# Tuning a helical minibinder against Gp13

The target was Gp13, with this sequence: MSKINAKEVIATILSELLKDKTIAKFGTDYPTTWNQFPLVIYRTADKPLAVDSDKLELRTEWNITLEIYHQSTVTQIAQQIVDRLSAIGFLCALTDANTAGLKRVICTASGVVDNATKHVYHK

The starting design was a 63-residue minibinder: SRKIMAAYRRAMALLEESGDEKLKKQFLEGLREPIENGESDESILIQINMGIMRAQDVIAAQQ

The predicted pose of the binder on its target:
Amino acid sequence: MSKINAKEVIATILSELLKDKTIAKFGTDYPTTWNQFPLVIYRTADKPLAVDSDKLELRTEWNITLEIYHQSTVTQIAQQIVDRLSAIGFLCALTDANTAGLKRVICTASGVVDNATKHVYHK
Amino acid sequence: SRKIMAAYRRAMALLEESGDEKLKKQFLEGLREPIENGESDESILIQINMGIMRAQDVIAAQQ
């Protein structure tokens, strides 16, 4: 059984926001030219928490960081992302971190995936 | 303008300090199109300030 890949979960959420035009661009790398807003840049990290004797990963800790950039308010975009991630089971936090003359919110999300049940929980 | 040139000089100094030649090339390429298209001072300054931020992040990660 393959484990849940939180990177795919995030990409799906952001693709839906792109399709409905809530955001103009997303990716895992900073753009060369900063001219498409709203922009979301995200990163994920995973860490195995439990592995059985056959080296099957039973539980995986995921940490997600999103940076949301816009020339105007980012609050609604950030809340939509938080709502979707929280509904899955991730614990989210938002930090205002304006930079470079842009509005920026940093969203952190963390959770543990039980790879057998596909349940996401947080400590 | 004086503000743009000051920011540009600071970005280049930080990029040189970082030693990250790929980032420096990306910064210069990303700045080219806005300048050639005659985009506003605000747009150009956003590009430069993002370059500063990214250079600072690289320098911090090296320590």
């Amino acid at each position: 059984m393959s484990k849940i890949n939180a990177k795919e979960v995030i990409a799906t959420i952001l693709s839906e926001l792109l399709k409905d035009k809530t955001i103009a661009k997303f990716g895992t790398d900073y753009p060369t030219t900063w001219n498409q807003f709203p922009l979301v840049i995200y990163r994920t990290a995973d860490k195995p928490l439990a592995v059985d004797s056959d080296k099957l990963e039973l539980r995986t800790e995921w940490n997600i960081t999103l940076e949301i950039y816009h020339q105007s308010t980012v609050t609604q975009i950030a809340q939509q992302i938080v709502d979707r991630l929280s509904a899955i089971g991730f614990l989210c936090a938002l930090t205002d971190a304006n930079t470079a003359g842009l509005k920026r919110v940093i969203c952190t999300a963390s959770g543990v995936v039980d790879n057998a049940t596909k349940h996401v929980y947080h400590k | 303008s004086r503000k743009i040139m000051a920011a540009y000089r600071r970005a280049m100094a930080l990029l040189e300090e970082s030693g990250d030649e790929k980032l420096k090339k990306q910064f210069l390429e990303g700045l080219r199109e806005p300048i050639e298209n005659g985009e506003s001072d605000e747009s150009i300054l956003i590009q430069i300030n993002m370059g500063i931020m990214r250079a600072q992040d690289v320098i911090a990660a090296q320590q």

The site on Gp13 was mostly loop. Tyr30, Pro31, Thr32, Thr33, Trp34 and Phe37 formed one side, while Gln71, Thr99, Ala100 and Leu102, with the strand residues Tyr69 and Arg104, made up the rest. The binder's helix 2 lay against the two neighbouring threonines, and helix 3 reached across the wider site.

All structures and binding outcomes here were computed, and none was measured. Each variant was built on and compared with the best design so far, called the template.

## Helix 3 and the Trp34 loop

The first change, Q47L in helix 3, gave a much poorer predicted binder. The binder's Gln47 had rested against the target's Trp34 and hydrogen-bonded to its backbone, but the variant could not be placed reliably on Gp13. Leucine has no polar group to make that bond, a likely reason for the loss.

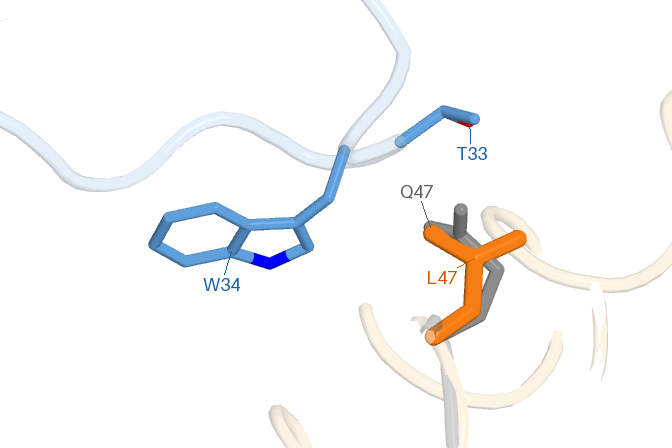
Q47L near Thr33 and Trp34, with the variant laid onto the earlier design's pose, the old side chain gray, the new one orange and target residues blue. Each close-up shows one of several predicted models, with close polar atoms joined by dashes; the text counts only contacts that most of the models share.

With Q47D and R54T together, predicted binding was far weaker. The pair replaced both the amide at Trp34 and the helix 3 arginine that leaned on the target's Tyr30. No dependable binding mode emerged, and the pair alone could not show how to divide the blame.

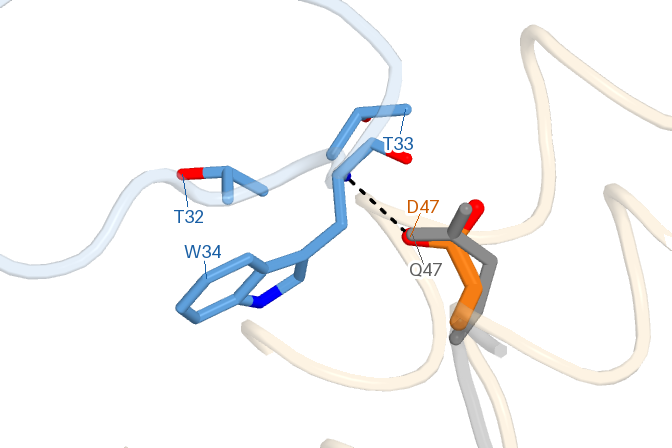
Q47D beside target residues Thr32, Thr33 and Trp34.

E42R, near the start of helix 3, was predicted to be harmless but no help. Glu42 had only grazed the target's Gln71, whereas arginine hydrogen-bonded to the backbone of Gly101. This edge position apparently tolerated a charge reversal, and the new bond brought no net gain. The template stayed as it was.

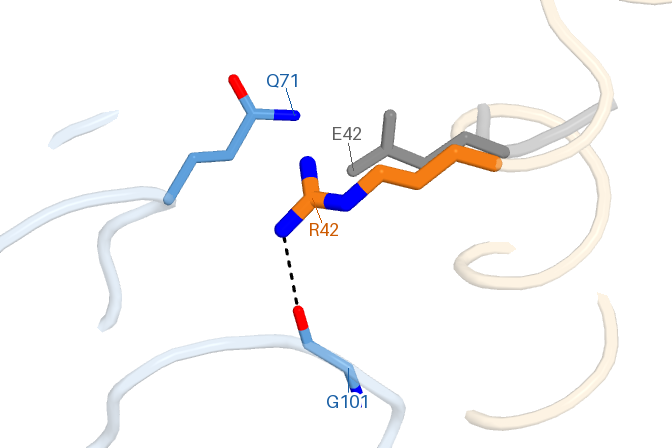
E42R with the target's Gln71 and Gly101.

## Around Thr32, Thr33 and Trp34

The modelled interface deteriorated sharply with Q26D in helix 2. Gln26 had lain against the target's Thr32 and hydrogen-bonded to it, while the shorter aspartate hardly reached it. A new contact between the binder's Ile46 and the target's Gln71 did not compensate. Lost reach or added negative charge may have been responsible.

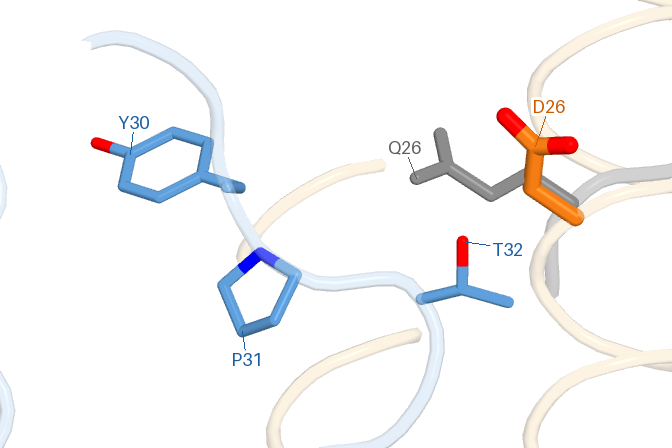
Q26D alongside Tyr30, Pro31 and Thr32 of the target.

Back on helix 3, Q47R was expected to be a far weaker binder. No trustworthy pose remained in which to look for glutamine's bond to Trp34. Arginine can donate hydrogen bonds, but it may have been too long, or its charge unwelcome, so close to the target's backbone.

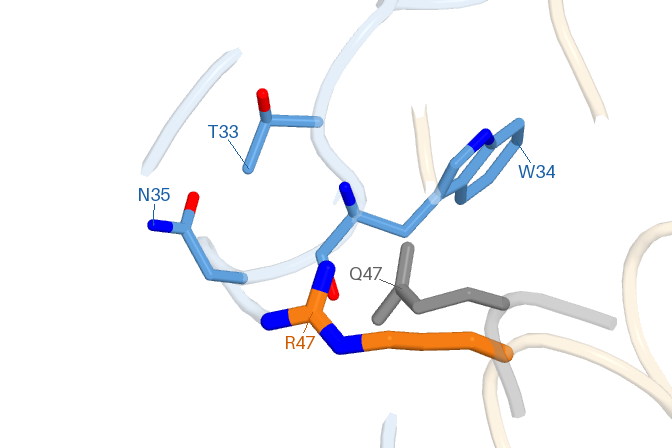
Q47R next to the target's Thr33, Trp34 and Asn35.

Combining P34A in helix 2 with I46M in helix 3 was predicted to be very harmful. The binder's Pro34 had sat against the target's Thr33, and Ile46 against Leu102, but the variant's placement was uncertain. Both changes traded a constrained residue for a more flexible one, and either could have spoiled the fit.

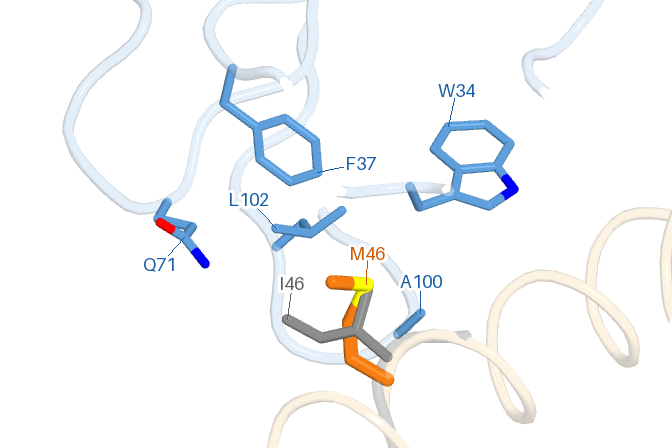
I46M among target residues Trp34, Phe37, Gln71, Ala100 and Leu102.

Q47D on its own made a poorer predicted binder. Aspartate kept a hydrogen bond to the Trp34 backbone and lay against both Thr33 and Trp34, so the contacts did not explain the decline. Partly burying a charge may have been costly. The drop was smaller than with R54T included, suggesting that losing Arg54 had added to the earlier damage.

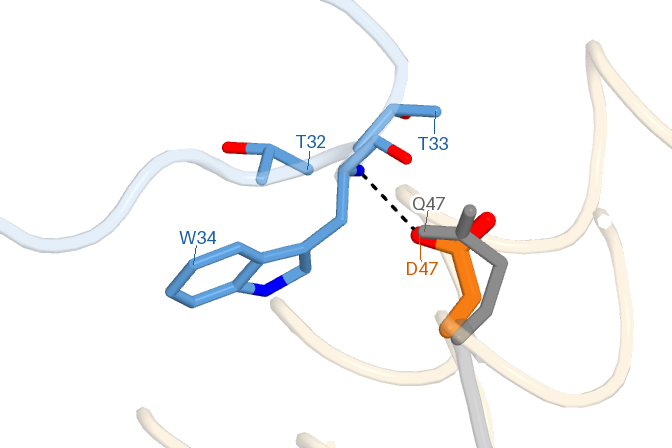
Q47D with Thr32, Thr33 and Trp34 of the target.

## The hydrophobic face of helix 3

Predicted binding was stronger with M50V. Met50, in the middle of the interface, had touched the target's Trp34, Tyr69 and Ala100, and valine kept only Trp34. Around it, the binder's Ile46 gained Gln71 and Met53 gained Trp34, while Gln26 no longer lay closely against Thr32. The smaller side chain may have let helix 3 settle more comfortably into the site. This variant became the template.

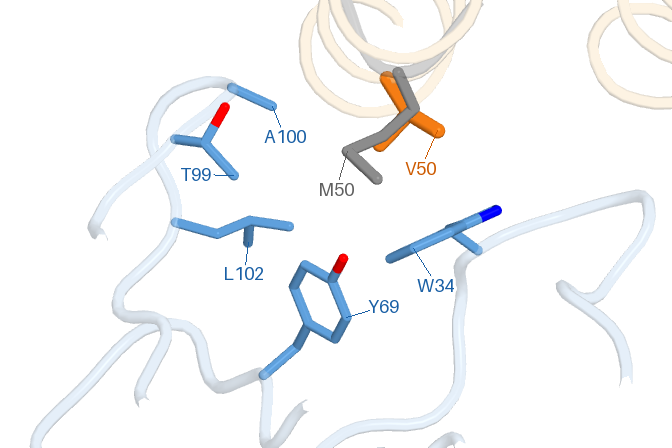
M50V amid the target's Trp34, Tyr69, Thr99, Ala100 and Leu102.

One helical turn away, I46Y produced a much poorer predicted binder. Ile46 had been nestled against the target's Gln71 and Leu102, and with tyrosine there was no convincing docked arrangement. A rigid aromatic ring was probably too large for the space that isoleucine had filled.

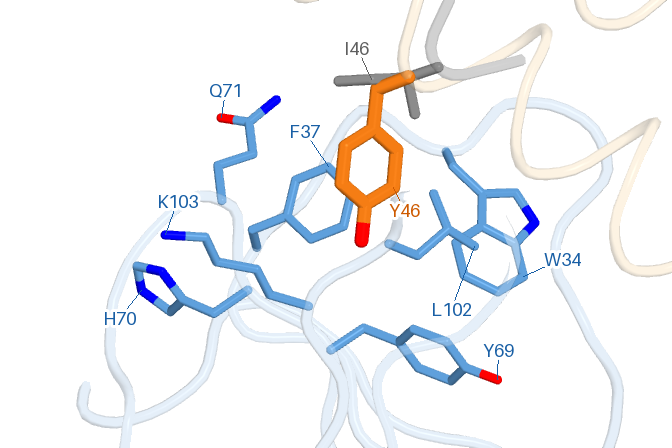
I46Y with target residues Trp34, Phe37, Tyr69, His70, Gln71, Leu102 and Lys103.

When N49M was paired with V50F, the modelled interface deteriorated badly. Asn49 had met the target's Ala100 and Val50 its Trp34, but the bulkier pair left the binder's position in doubt. Crowding by phenylalanine would fit the earlier benefit of shrinking residue 50, although Met49 could also have contributed.

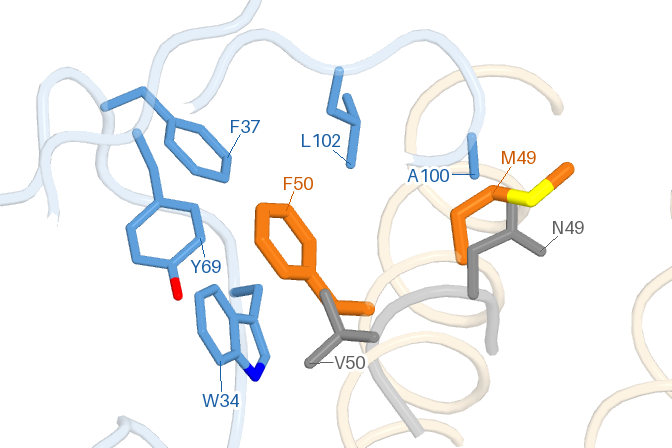
V50F and N49M near the target's Trp34, Phe37, Tyr69, Ala100 and Leu102.

## The rim and the Tyr30 end

E33Q in helix 2 left predicted binding about the same. Neither glutamate nor glutamine made lasting contact with Gp13, so the charge here seemed to matter little. The template kept Glu33.

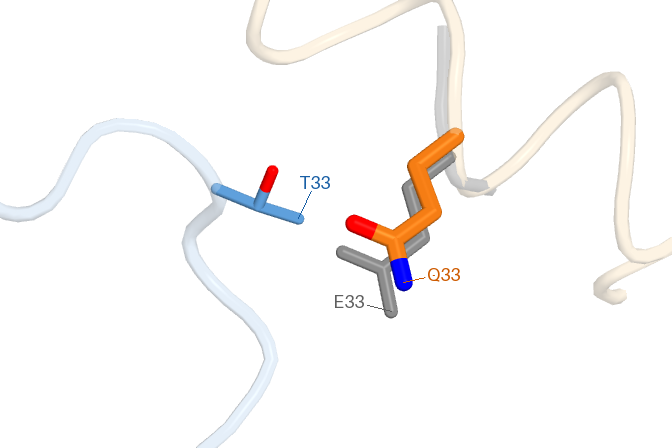
E33Q and the target's Thr33.

The variant carrying E42K and R54Q, toward opposite ends of helix 3, was expected to be a weaker binder. Lys42 lost glutamate's faint touch on the target's Gln71, while Gln54 still met Tyr30. The binder's Gln47 gained a bond to the Thr32 backbone but stopped resting on Trp34. Since position 42 had tolerated arginine earlier, R54Q was the likelier culprit, though it was not tested alone.

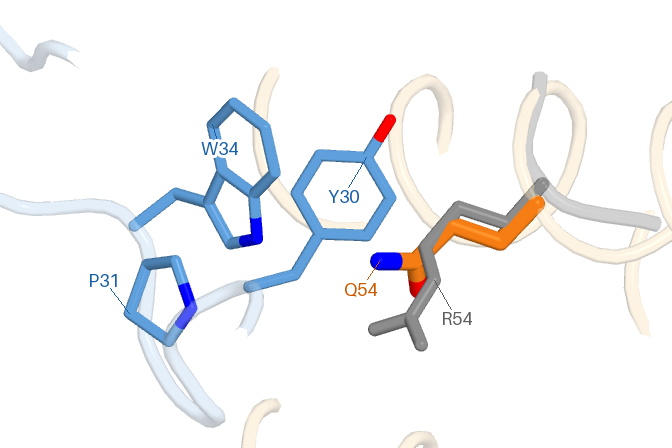
R54Q beside Tyr30, Pro31 and Trp34 of the target.

Predicted binding was much weaker with N49D and R54E. Both helix 3 positions kept their target partners, Ala100 and Tyr30 respectively, and the binder's Met53 also reached Tyr30. Gln47 again gave up resting on Trp34 and gained the Thr32 backbone bond. Arginine can interact favorably with an aromatic face in a way glutamate cannot, and a carboxylate suits alanine poorly, so either change may have hurt.

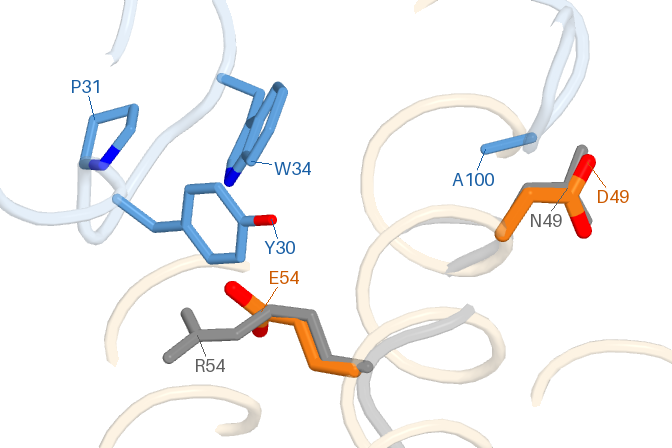
R54E and N49D with the target's Tyr30, Pro31, Trp34 and Ala100.

R9E in helix 1, together with M53D in helix 3, was predicted to be highly harmful. Position 9 had no steady contact with Gp13 before or after. Met53 had covered the target's Trp34, Thr99 and Ala100, whereas aspartate only hydrogen-bonded to Thr99. The binder's Gln47 picked up Thr33 and a bond to the Thr32 backbone. Losing methionine's hydrophobic cover was the most plausible cause, though an indirect effect of R9E remained possible.

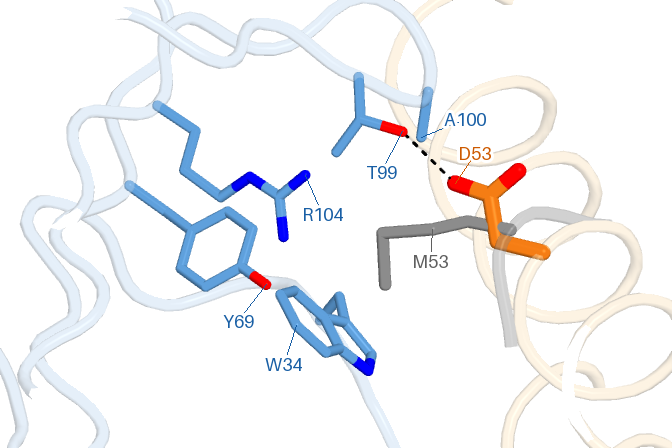
M53D among target residues Trp34, Tyr69, Thr99, Ala100 and Arg104.

## Helices 2 and 3 beside Thr33 and Trp34

E36R in helix 2 plus Q47N in helix 3 yielded a better predicted binder. Position 36 stayed clear of the target. Asn47 preserved glutamine's contact with Trp34 and the bond to its backbone, and the binder's Glu42 gained a hydrogen bond to Gln71. A shorter neutral amide may have held the loop with less flexibility, but Arg36 could have helped through overall charge or helix stability. Both changes entered the template.

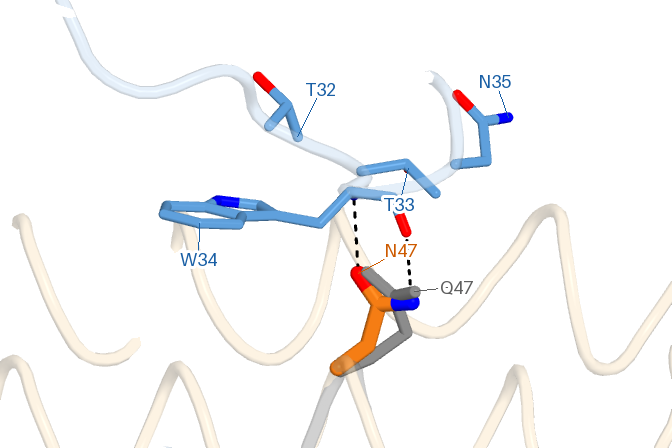
Q47N alongside the target's Thr32, Thr33, Trp34 and Asn35.

E33A in helix 2 made no real difference to predicted binding. Glu33 had just brushed the target's Thr33, and alanine made no lasting contact. As with E33Q, this side chain appeared dispensable, and the change was not carried forward.

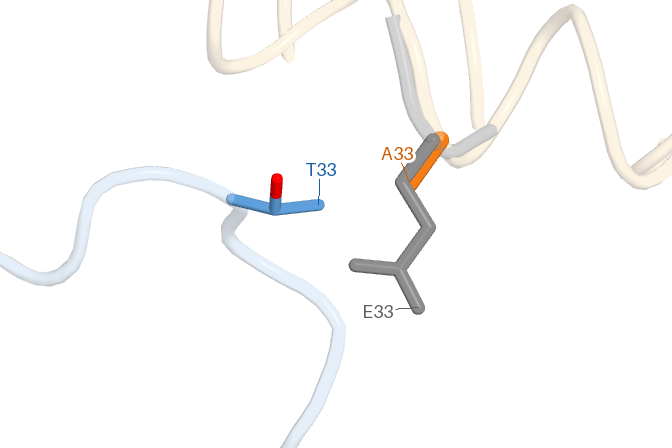
E33A near Thr33 of the target.

## What Gp13 wants from a binder

The best design carried E36R, Q47N and M50V. It was a better predicted binder than the start, with a confidently modelled interface.

Its sequence was: SRKIMAAYRRAMALLEESGDEKLKKQFLEGLREPIRNGESDESILININVGIMRAQDVIAAQQ

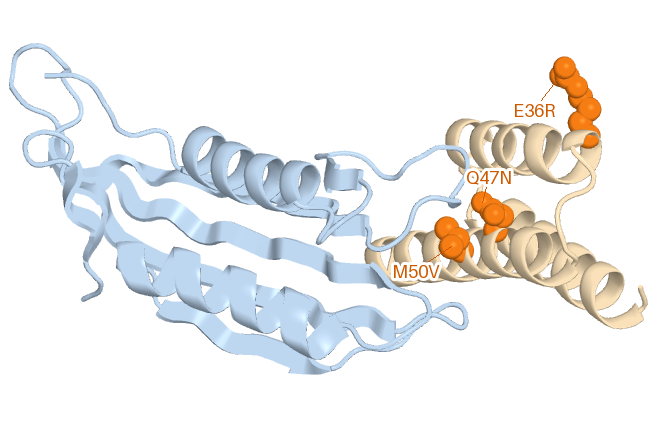
The final complex, with Gp13 pale blue, the binder pale orange and side chains that differ from the start as orange spheres.

The predictions favored a binder whose helix 3 fitted closely around the target's Trp34. Binder position 47 did best with a neutral amide bonded to that residue's backbone, either glutamine or, alongside Arg36, asparagine. Around it they favored compact Val50 against Trp34, branched Ile46 against Gln71 and Leu102, and flexible, hydrophobic Met53 across Trp34 and Thr99. Arg54 at Tyr30 and Asn49 at Ala100 looked worth keeping, although these two, like Met53, were changed only in pairs.

On helix 2, Gly30 and Pro34 met the target's Thr33, the glycine through a backbone hydrogen bond. Glutamine was preferred to aspartate at position 26 in the starting design, though Glu29 supplied the Thr32 contact in the final one. Positions 33 and 42 tolerated the single changes tried.

The modelled outcomes argued against leucine or charged residues at 47, aromatic bulk at 46 and probably 50, and new acidic side chains on the contact face. Overall they favored a snug hydrophobic fit with a well-placed neutral hydrogen bond over simply adding contacts.